Researcher: Which surface of the target, a GIY-YIG nuclease family protein from Alphaproteobacteria, does this antibody Fv cover?

Target: MVRTFHVYILTSVNRNVMYVGVTNNLENRLAEHRSGKGSAFTRRYQVHTLVHAEEYQYIEDAIAREKEIKGWRRSKKDALIEVTNPSWADLFETMVVIDPSLRSG

Starting design: VH: EVQLVESGGGLVQPGGSLRLSCAASGFTFSKYAIHWVRQAPGKGLEWVASIHVLVSRISYADSVKGRFTISADTSKNTAYLQMNSLRAEDTAVYYCARASPPSIPDRLGYWGQGTLVTVSS VL: DIQMTQSPSSLSASVGDRVTITCRASQSIIIDLAWYQQKPGKAPKLLIYSFTNLQSGVPSRFSGSRSGTDFTLTISSLQPEDFATYYCQQESLFSAFALTFGQGTKVEIK

Folding the sequences together gives this model.
Amino acid sequence: MVRTFHVYILTSVNRNVMYVGVTNNLENRLAEHRSGKGSAFTRRYQVHTLVHAEEYQYIEDAIAREKEIKGWRRSKKDALIEVTNPSWADLFETMVVIDPSLRSG
Amino acid sequence: EVQLVESGGGLVQPGGSLRLSCAASGFTFSKYAIHWVRQAPGKGLEWVASIHVLVSRISYADSVKGRFTISADTSKNTAYLQMNSLRAEDTAVYYCARASPPSIPDRLGYWGQGTLVTVSS
Amino acid sequence: DIQMTQSPSSLSASVGDRVTITCRASQSIIIDLAWYQQKPGKAPKLLIYSFTNLQSGVPSRFSGSRSGTDFTLTISSLQPEDFATYYCQQESLFSAFALTFGQGTKVEIK
């Protein structure tokens, strides 16, 4: 079984707060954030909308990318999101529509 | 019209170098992922490298990491693949391909006609 | 790397036959899948994206379907121009992470 790693960006509903993270199981990590069991930061600021994700084969590459993105100005983070997700749609909802087995509950 | 034209292929000895070019037209170059995909004679398709200029993303296949460098010159609408330390197993037709639409970077709707690289002593 | 395993590796068929090619993913979660056709000496051509959607200009005799991690390309009535090699490729919702092609299925005339 091939393991994958994701660098992901969450936002608050009004897009004012962003969280950049790395995980080896995106579906489980999103469920944790939405249920309030994620990081204290995402719970405090209600940062739950998945607006961007990138897949990596190696954890080192994912960590390096996460650090790179965290260092960007907000306008560059916005540009990254808008290339693949111009409507800022919740990508988790897109995942569930394409593959209903991803609906956990 | 979207067009991709590869050039720079040829015969080279093991350990040598070549630079391939993918000249693009008909679209905003920096907005789309550009991929190099190769095919050894009689074999299947193998992804090599990708670049997305706008979002600063570059990726390499393990088989070429450290030997090949993908780059782009946005002013010329051209992507490049610098291939160093070439081996016999790098012998292939090299295609460049563009994503379609831009929001699905790994859907390869546009392909060039390919350029042949032969690595032989 | 995620593996896409195609079967059969080759097949022989007559004009008018129904041809079925299967691609299986090594992971249980696959977001999207595309099919490509390649004729000798030519670049690949996108046929089907997102499991079932025909690319513009592709004849309706081509169709795609999914059952779990098994994906099928069907040619309902094989035509002389359909002799080619067919490849599946995983489409990622999350962009270019090590593009993965199946090994290919060569369709030959009987």

Modeller: It covers a strand from Ala53 to Tyr56 and helical patches around Val83 and Met95. These structures and all the effects on binding are computed predictions, with no measurements behind them. Binder residues carry H: or L: for the heavy or light chain, target residues have no prefix, and numbering is sequential along each chain.

Researcher: What do H:V55P, L:F51W and L:L93I do together?

Modeller: H:Val55 touches Leu80 and Val83, and its backbone hydrogen-bonds to Arg65. L:Phe51 grazes Ile98, and L:Leu93 meets Thr94. The variant is predicted to bind far more weakly. No reliable pose emerges, so the cause is unclear.

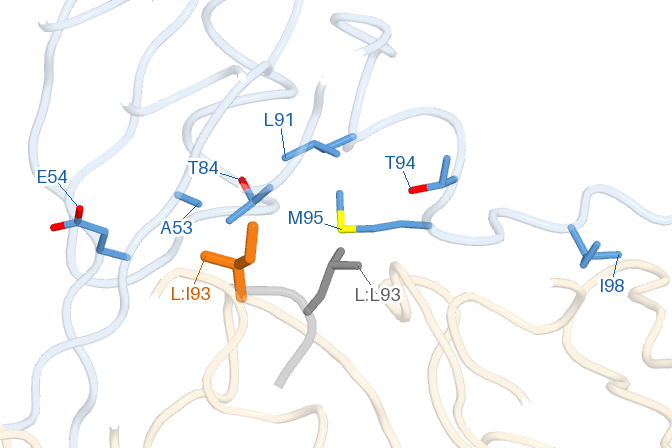
L:L93I near Thr94, Met95 and Ile98, with the old side chain gray, the new one orange and the target blue. Only one of the repeated predictions is pictured each time, with dashes for its possible hydrogen bonds; the text counts only contacts that most of the models share.

Researcher: And H:V55L with H:P105Y?

Modeller: H:Val55 lies against Leu80 and Val83, and H:Pro105 against Thr84. The pair is expected to reduce affinity. Larger side chains may crowd this patch, but the placement is too uncertain to tell.

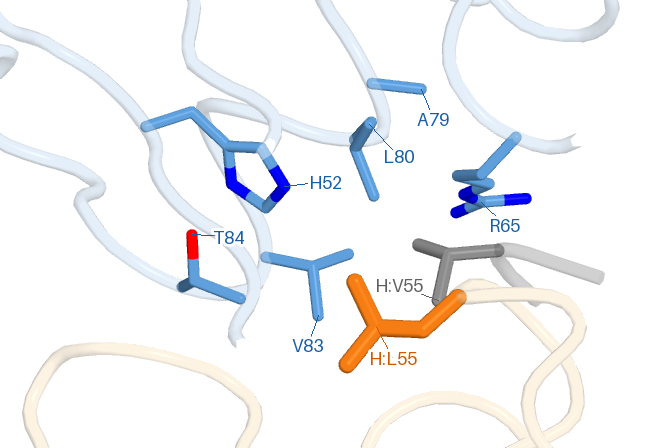
H:V55L beside Arg65, Leu80 and Val83.

Researcher: What about H:T28I, H:S56D and H:R57Y?

Modeller: H:Thr28 has no lasting contact, and H:Ser56 hydrogen-bonds to Arg65 and Lys76. H:Arg57 forms a salt bridge with Glu54 and bonds to Tyr56 and the Glu55 backbone. The changes are predicted to be tolerated, without gain. H:Tyr57 rests against Glu54, while H:Asp56 pairs with Lys76 but approaches the like-charged Glu68, so gains and losses may cancel.

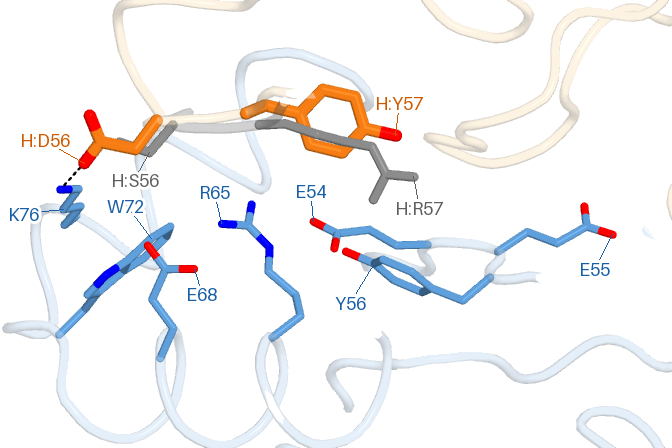
H:S56D and H:R57Y near Glu54, Glu68 and Lys76.

Researcher: How does L:S95I fare?

Modeller: L:Ser95, in CDR-L3, has no steady partner. The mutation is expected to enhance affinity, and this variant becomes the working design. The pose shifts, and L:Ile95 makes backbone-to-backbone hydrogen bonds with Ala53 and Glu55 while touching Glu54 and Thr84. Beta-branched isoleucine favors an extended backbone, which may help the loop pair with the target strand.

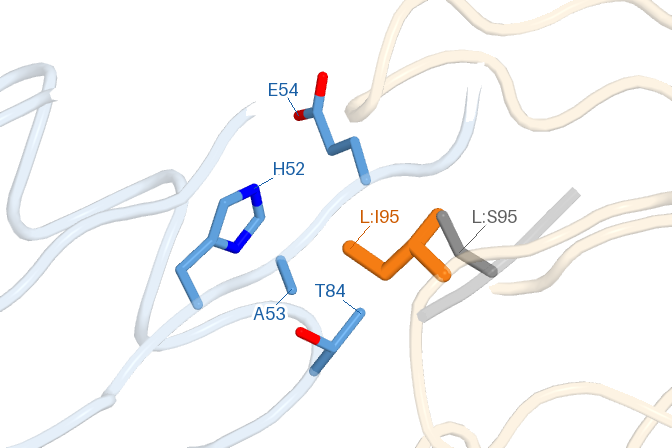
L:S95I beside Ala53, Glu54 and Thr84.

Researcher: What follows from H:S59K, L:S92D and L:L93V?

Modeller: H:Ser59 makes no regular contact, L:Ser92 hydrogen-bonds to Glu55, and L:Leu93 touches Thr94 and Met95. The set is predicted to be severely damaging. Aspartate could repel Glu55, though without a dependable pose that is conjecture.

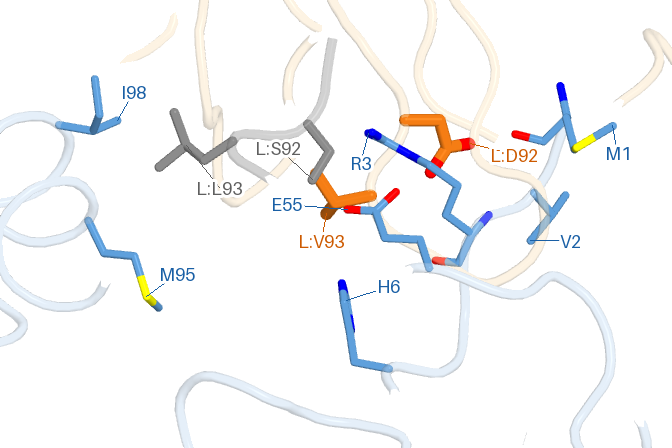
L:S92D and L:L93V near Glu55 and Met95, with the variant laid onto the earlier design's pose.

Researcher: And L:I30L, L:I31R and L:F97S?

Modeller: L:Ile30 touches Glu27, Met95, Ile98 and Leu102, L:Ile31 brushes Ile98, and L:Phe97 has no stable contact. This variant is predicted to bind more tightly, and all three mutations are kept. L:Leu30 retains Met95 and Ile98, L:Arg31 forms a salt bridge with Glu55, and L:Ser97 settles against Glu55 and Tyr56. Charge pairing and a closer fit at the strand may both contribute.

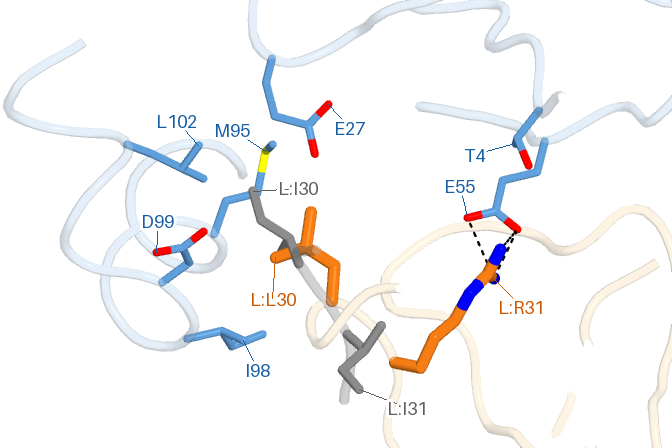
L:I30L and L:I31R near Glu55, Met95 and Ile98.

Researcher: What happens with H:R57E, L:L93F and L:F94L?

Modeller: H:Arg57 engages Glu54, Glu55 and Tyr56, and L:Leu93 touches Thr94 and Met95. L:Phe94 fills a pocket of His6, Leu26, Leu50, Ala53, Leu91 and Met95. The combination is expected to reduce affinity sharply. H:Glu57 pairs with Arg65, L:Phe93 only skims the surface, and L:Leu94 reaches just the strand from Ala53 to Glu55. The vacated pocket is one plausible cause.

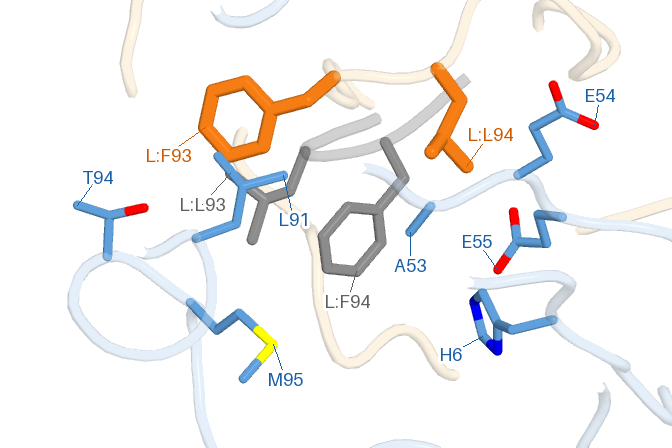
L:L93F and L:F94L near His6, Ala53, Thr94 and Met95.

Researcher: How about H:H52F with L:A96P?

Modeller: H:His52 contacts Val83, and L:Ala96 grazes Glu55. The pair is predicted to be advantageous and joins the working design. H:Phe52 covers both Val83 and Thr84, while L:Pro96 still hardly meets Glu55. Broader nonpolar contact, a stiffer CDR-L3, or both could explain it.

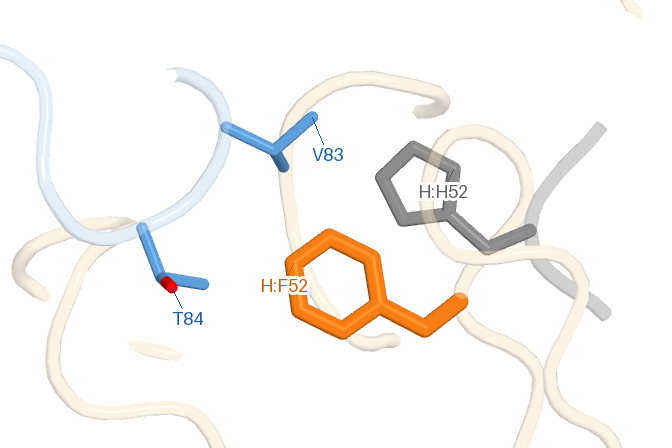
H:H52F beside Val83 and Thr84.

Researcher: And H:P105N, L:F94L and L:S97F?

Modeller: H:Pro105 brushes Thr84, L:Phe94 occupies its pocket, and L:Ser97 meets Glu55 and Tyr56. The variant is predicted to bind much more weakly. H:Asn105 finds no steady partner, L:Leu94 touches only Ala53 and Glu55, and L:Phe97 lies against Thr4, Tyr56 and Gln57. Lost pocket packing probably contributes, though it is not isolated.

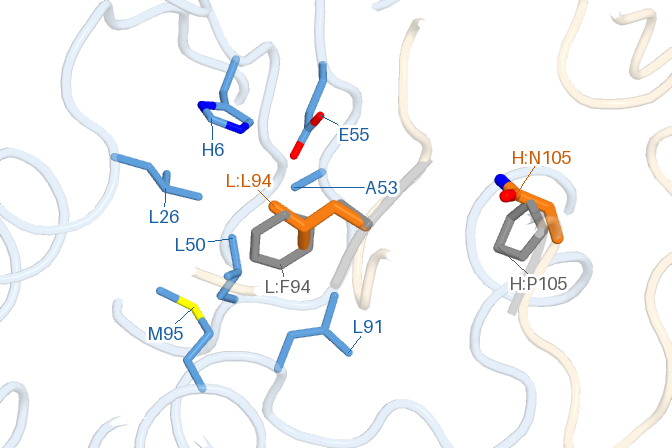
L:F94L and H:P105N, with target residues including His6, Leu26 and Leu91.

Researcher: What do L:R31S, L:L93M and L:S97N give?

Modeller: L:Arg31 pairs with Glu55, L:Leu93 touches Met95 and Ile98, and L:Ser97 adjoins Glu55 and Tyr56. These mutations are predicted to be very damaging. The pose shifts, L:Ser31 loses contact, L:Met93 moves to Thr94, and L:Asn97 keeps the same neighbors. Losing the salt bridge may be part of the cost.

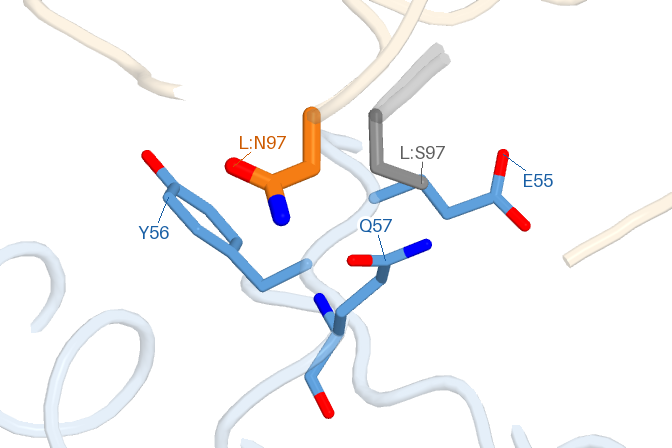
L:S97N beside Glu55, Tyr56 and Gln57.

Researcher: What about H:L54S alone?

Modeller: H:Leu54 leans on Val83. Predicted affinity is essentially unchanged, so the working design stays. Serine still reaches Val83, suggesting that leucine's extra bulk adds little.

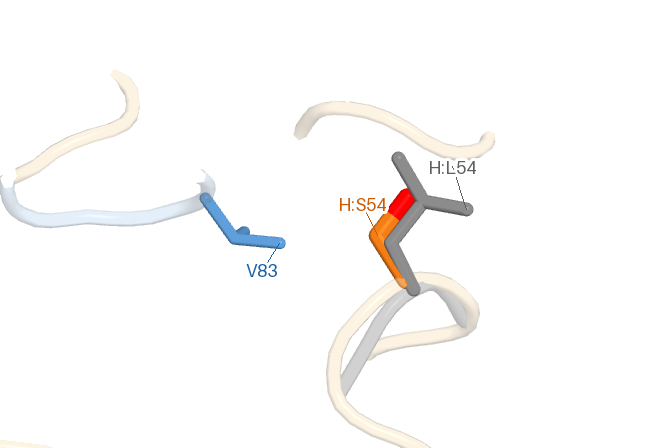
H:L54S beside Val83.

Researcher: And H:P101S?

Modeller: H:Pro101, in CDR-H3, has no persistent target contact. The mutation is predicted to be tolerated but is not kept. Serine has no partner either, which probably explains the indifference.

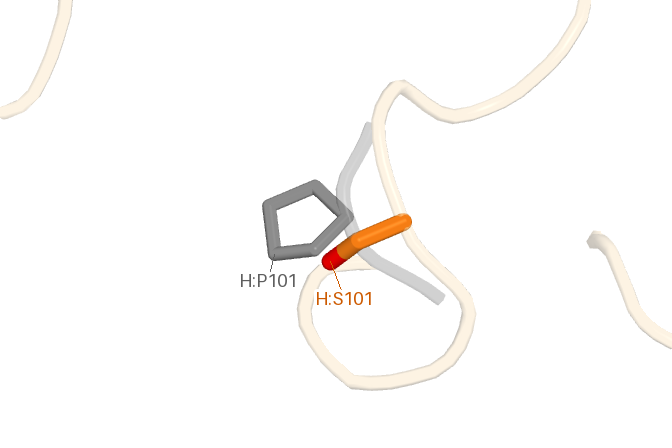
H:P101S, with no target residue close enough to draw.

Researcher: How do H:S103T, L:L30W and L:F94L fare?

Modeller: H:Ser103 touches Thr84, L:Leu30 spans Glu27, Met95, Ile98 and Leu102, and L:Phe94 sits in the pocket. Together they are expected to reduce affinity. H:Thr103 adds Pro86, and L:Leu94 retreats to Ala53 and Glu55. L:Trp30 reaches pocket residues Leu26, Leu50 and Met95, perhaps compensating in part.

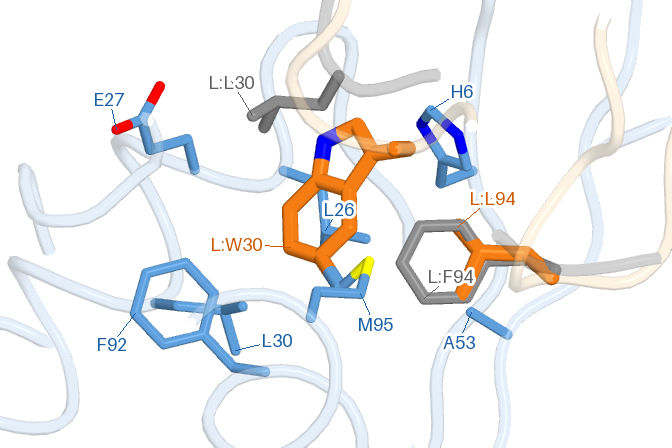
L:L30W and L:F94L near Leu26, Ala53, Phe92 and Met95.

Researcher: What of H:R57I with L:D32F?

Modeller: H:Arg57 bonds to the Glu55 backbone and lies against Tyr56, while L:Asp32 touches Ile98. Affinity is expected to stay about level, and neither is adopted. H:Ile57 contacts Glu54 and Arg65, and L:Phe32 covers Thr94 and Ile98, so new packing may offset the lost bond.

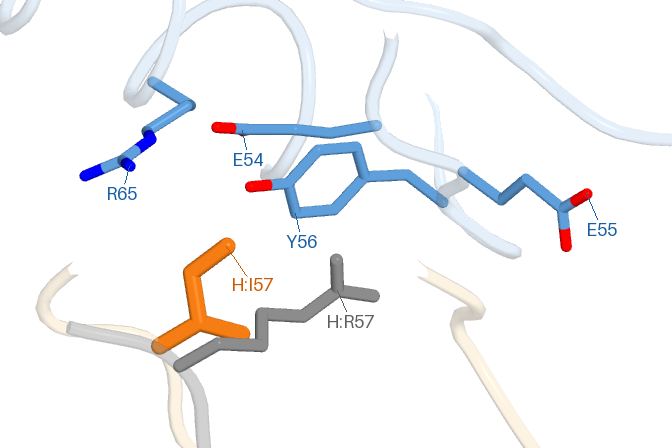
H:R57I near Glu54, Tyr56 and Arg65.

Researcher: And L:R31Y with L:F94M?

Modeller: L:Arg31 supplies the Glu55 salt bridge, and L:Phe94 the ring in the pocket. This variant is predicted to bind far more weakly. In a shifted pose, L:Tyr31 hydrogen-bonds to Glu55, and L:Met94 touches His6, Ala53 and Glu55 but misses the pocket's leucines. Both the lost charge and the shallower fit may matter.

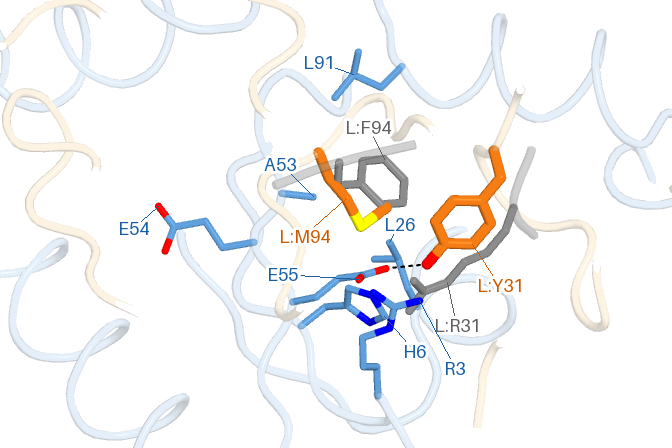
L:R31Y and L:F94M near His6, Leu26 and Glu55.

Researcher: What do H:R57H and L:I95H do?

Modeller: H:Arg57 contacts Glu55 and Tyr56, while L:Ile95 pairs with the strand and touches Glu54 and Thr84. The histidines are expected to reduce affinity greatly. Yet H:His57 bonds to Tyr56, and L:His95 keeps the backbone pairing and adds a bond to Thr84. The contacts do not readily explain this, though burying a polar ring may be costly.

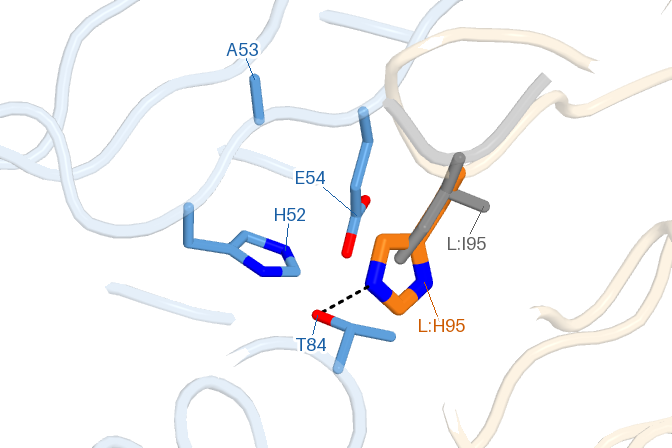
L:I95H beside the target's His52, Glu54 and Thr84.

Researcher: How about H:V55H?

Modeller: H:Val55 sits against Leu80 and Val83, its backbone bonded to Arg65. This mutation alone is predicted to be highly damaging. Histidine keeps those contacts and adds Thr84, so the trouble may be a larger, more polar group on a hydrophobic patch.

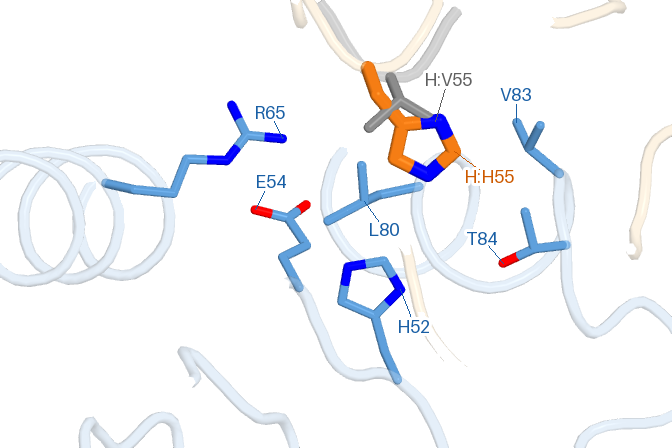
H:V55H near Arg65, Leu80, Val83 and Thr84.

Researcher: And L:S97L?

Modeller: L:Ser97 lies against Glu55 and Tyr56. With leucine, the Fv is predicted to bind more weakly. L:Leu97 touches Tyr56 and Gln57, and its backbone bonds to Glu55. That shows no obvious defect, but a small polar residue may suit this spot better.

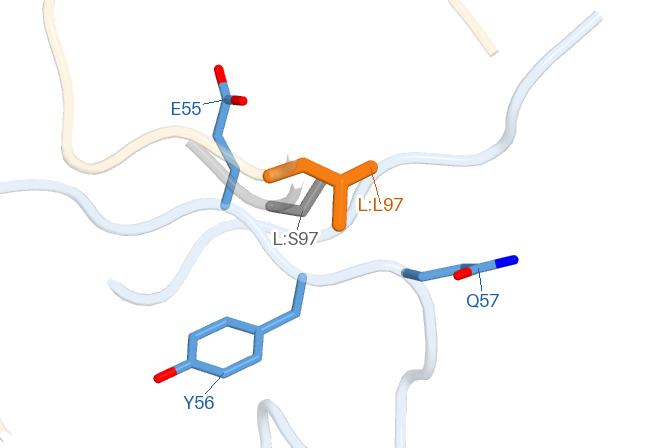
L:S97L beside Glu55, Tyr56 and Gln57.

Researcher: Which design is best overall?

Modeller: The one carrying H:H52F, L:I30L, L:I31R, L:S95I, L:A96P and L:F97S. It is predicted to bind far more tightly than the start, with a confidently modelled interface.

Final design: VH: EVQLVESGGGLVQPGGSLRLSCAASGFTFSKYAIHWVRQAPGKGLEWVASIFVLVSRISYADSVKGRFTISADTSKNTAYLQMNSLRAEDTAVYYCARASPPSIPDRLGYWGQGTLVTVSS VL: DIQMTQSPSSLSASVGDRVTITCRASQSILRDLAWYQQKPGKAPKLLIYSFTNLQSGVPSRFSGSRSGTDFTLTISSLQPEDFATYYCQQESLFIPSALTFGQGTKVEIK

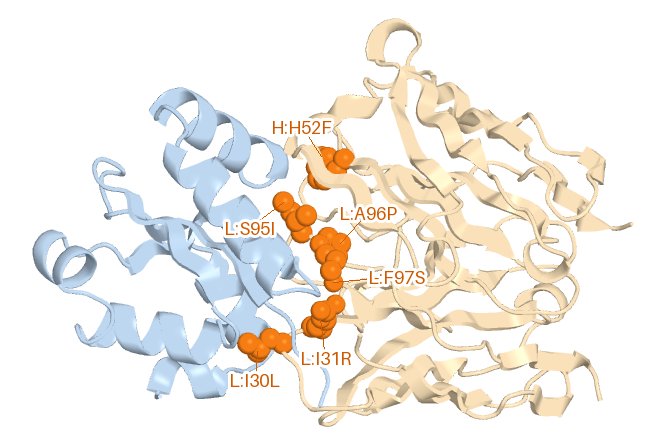
The final complex, with the target pale blue, the binder pale orange and side chains that differ from the start as orange spheres.

Researcher: What does this target want from a binder?

Modeller: The predictions favor a CDR-L3 that pairs its backbone with Ala53 and Glu55 through L:Ile95, the only gain traced to a single mutation. Beside it, they favor the aromatic L:Phe94 in the largely hydrophobic pocket. Every replacement there comes with weaker predicted binding, although always alongside other mutations. Around Glu55 they prefer a positive L:Arg31, a hydrogen-bonding L:Ser92 and a small L:Ser97.

The helices appear to suit nonpolar partners: H:Phe52 and a compact H:Val55 around Val83, and L:Leu30 and L:Leu93 on Met95 and Ile98. H:Leu54 and H:Pro101 accept serine, and H:Arg57 can give way to tyrosine or isoleucine in some combinations.

The predictions argue against histidine for H:Val55 and leucine for L:Ser97. Less directly, they discourage emptying the pocket, removing the positive charge beside Glu55 or putting an acid near it.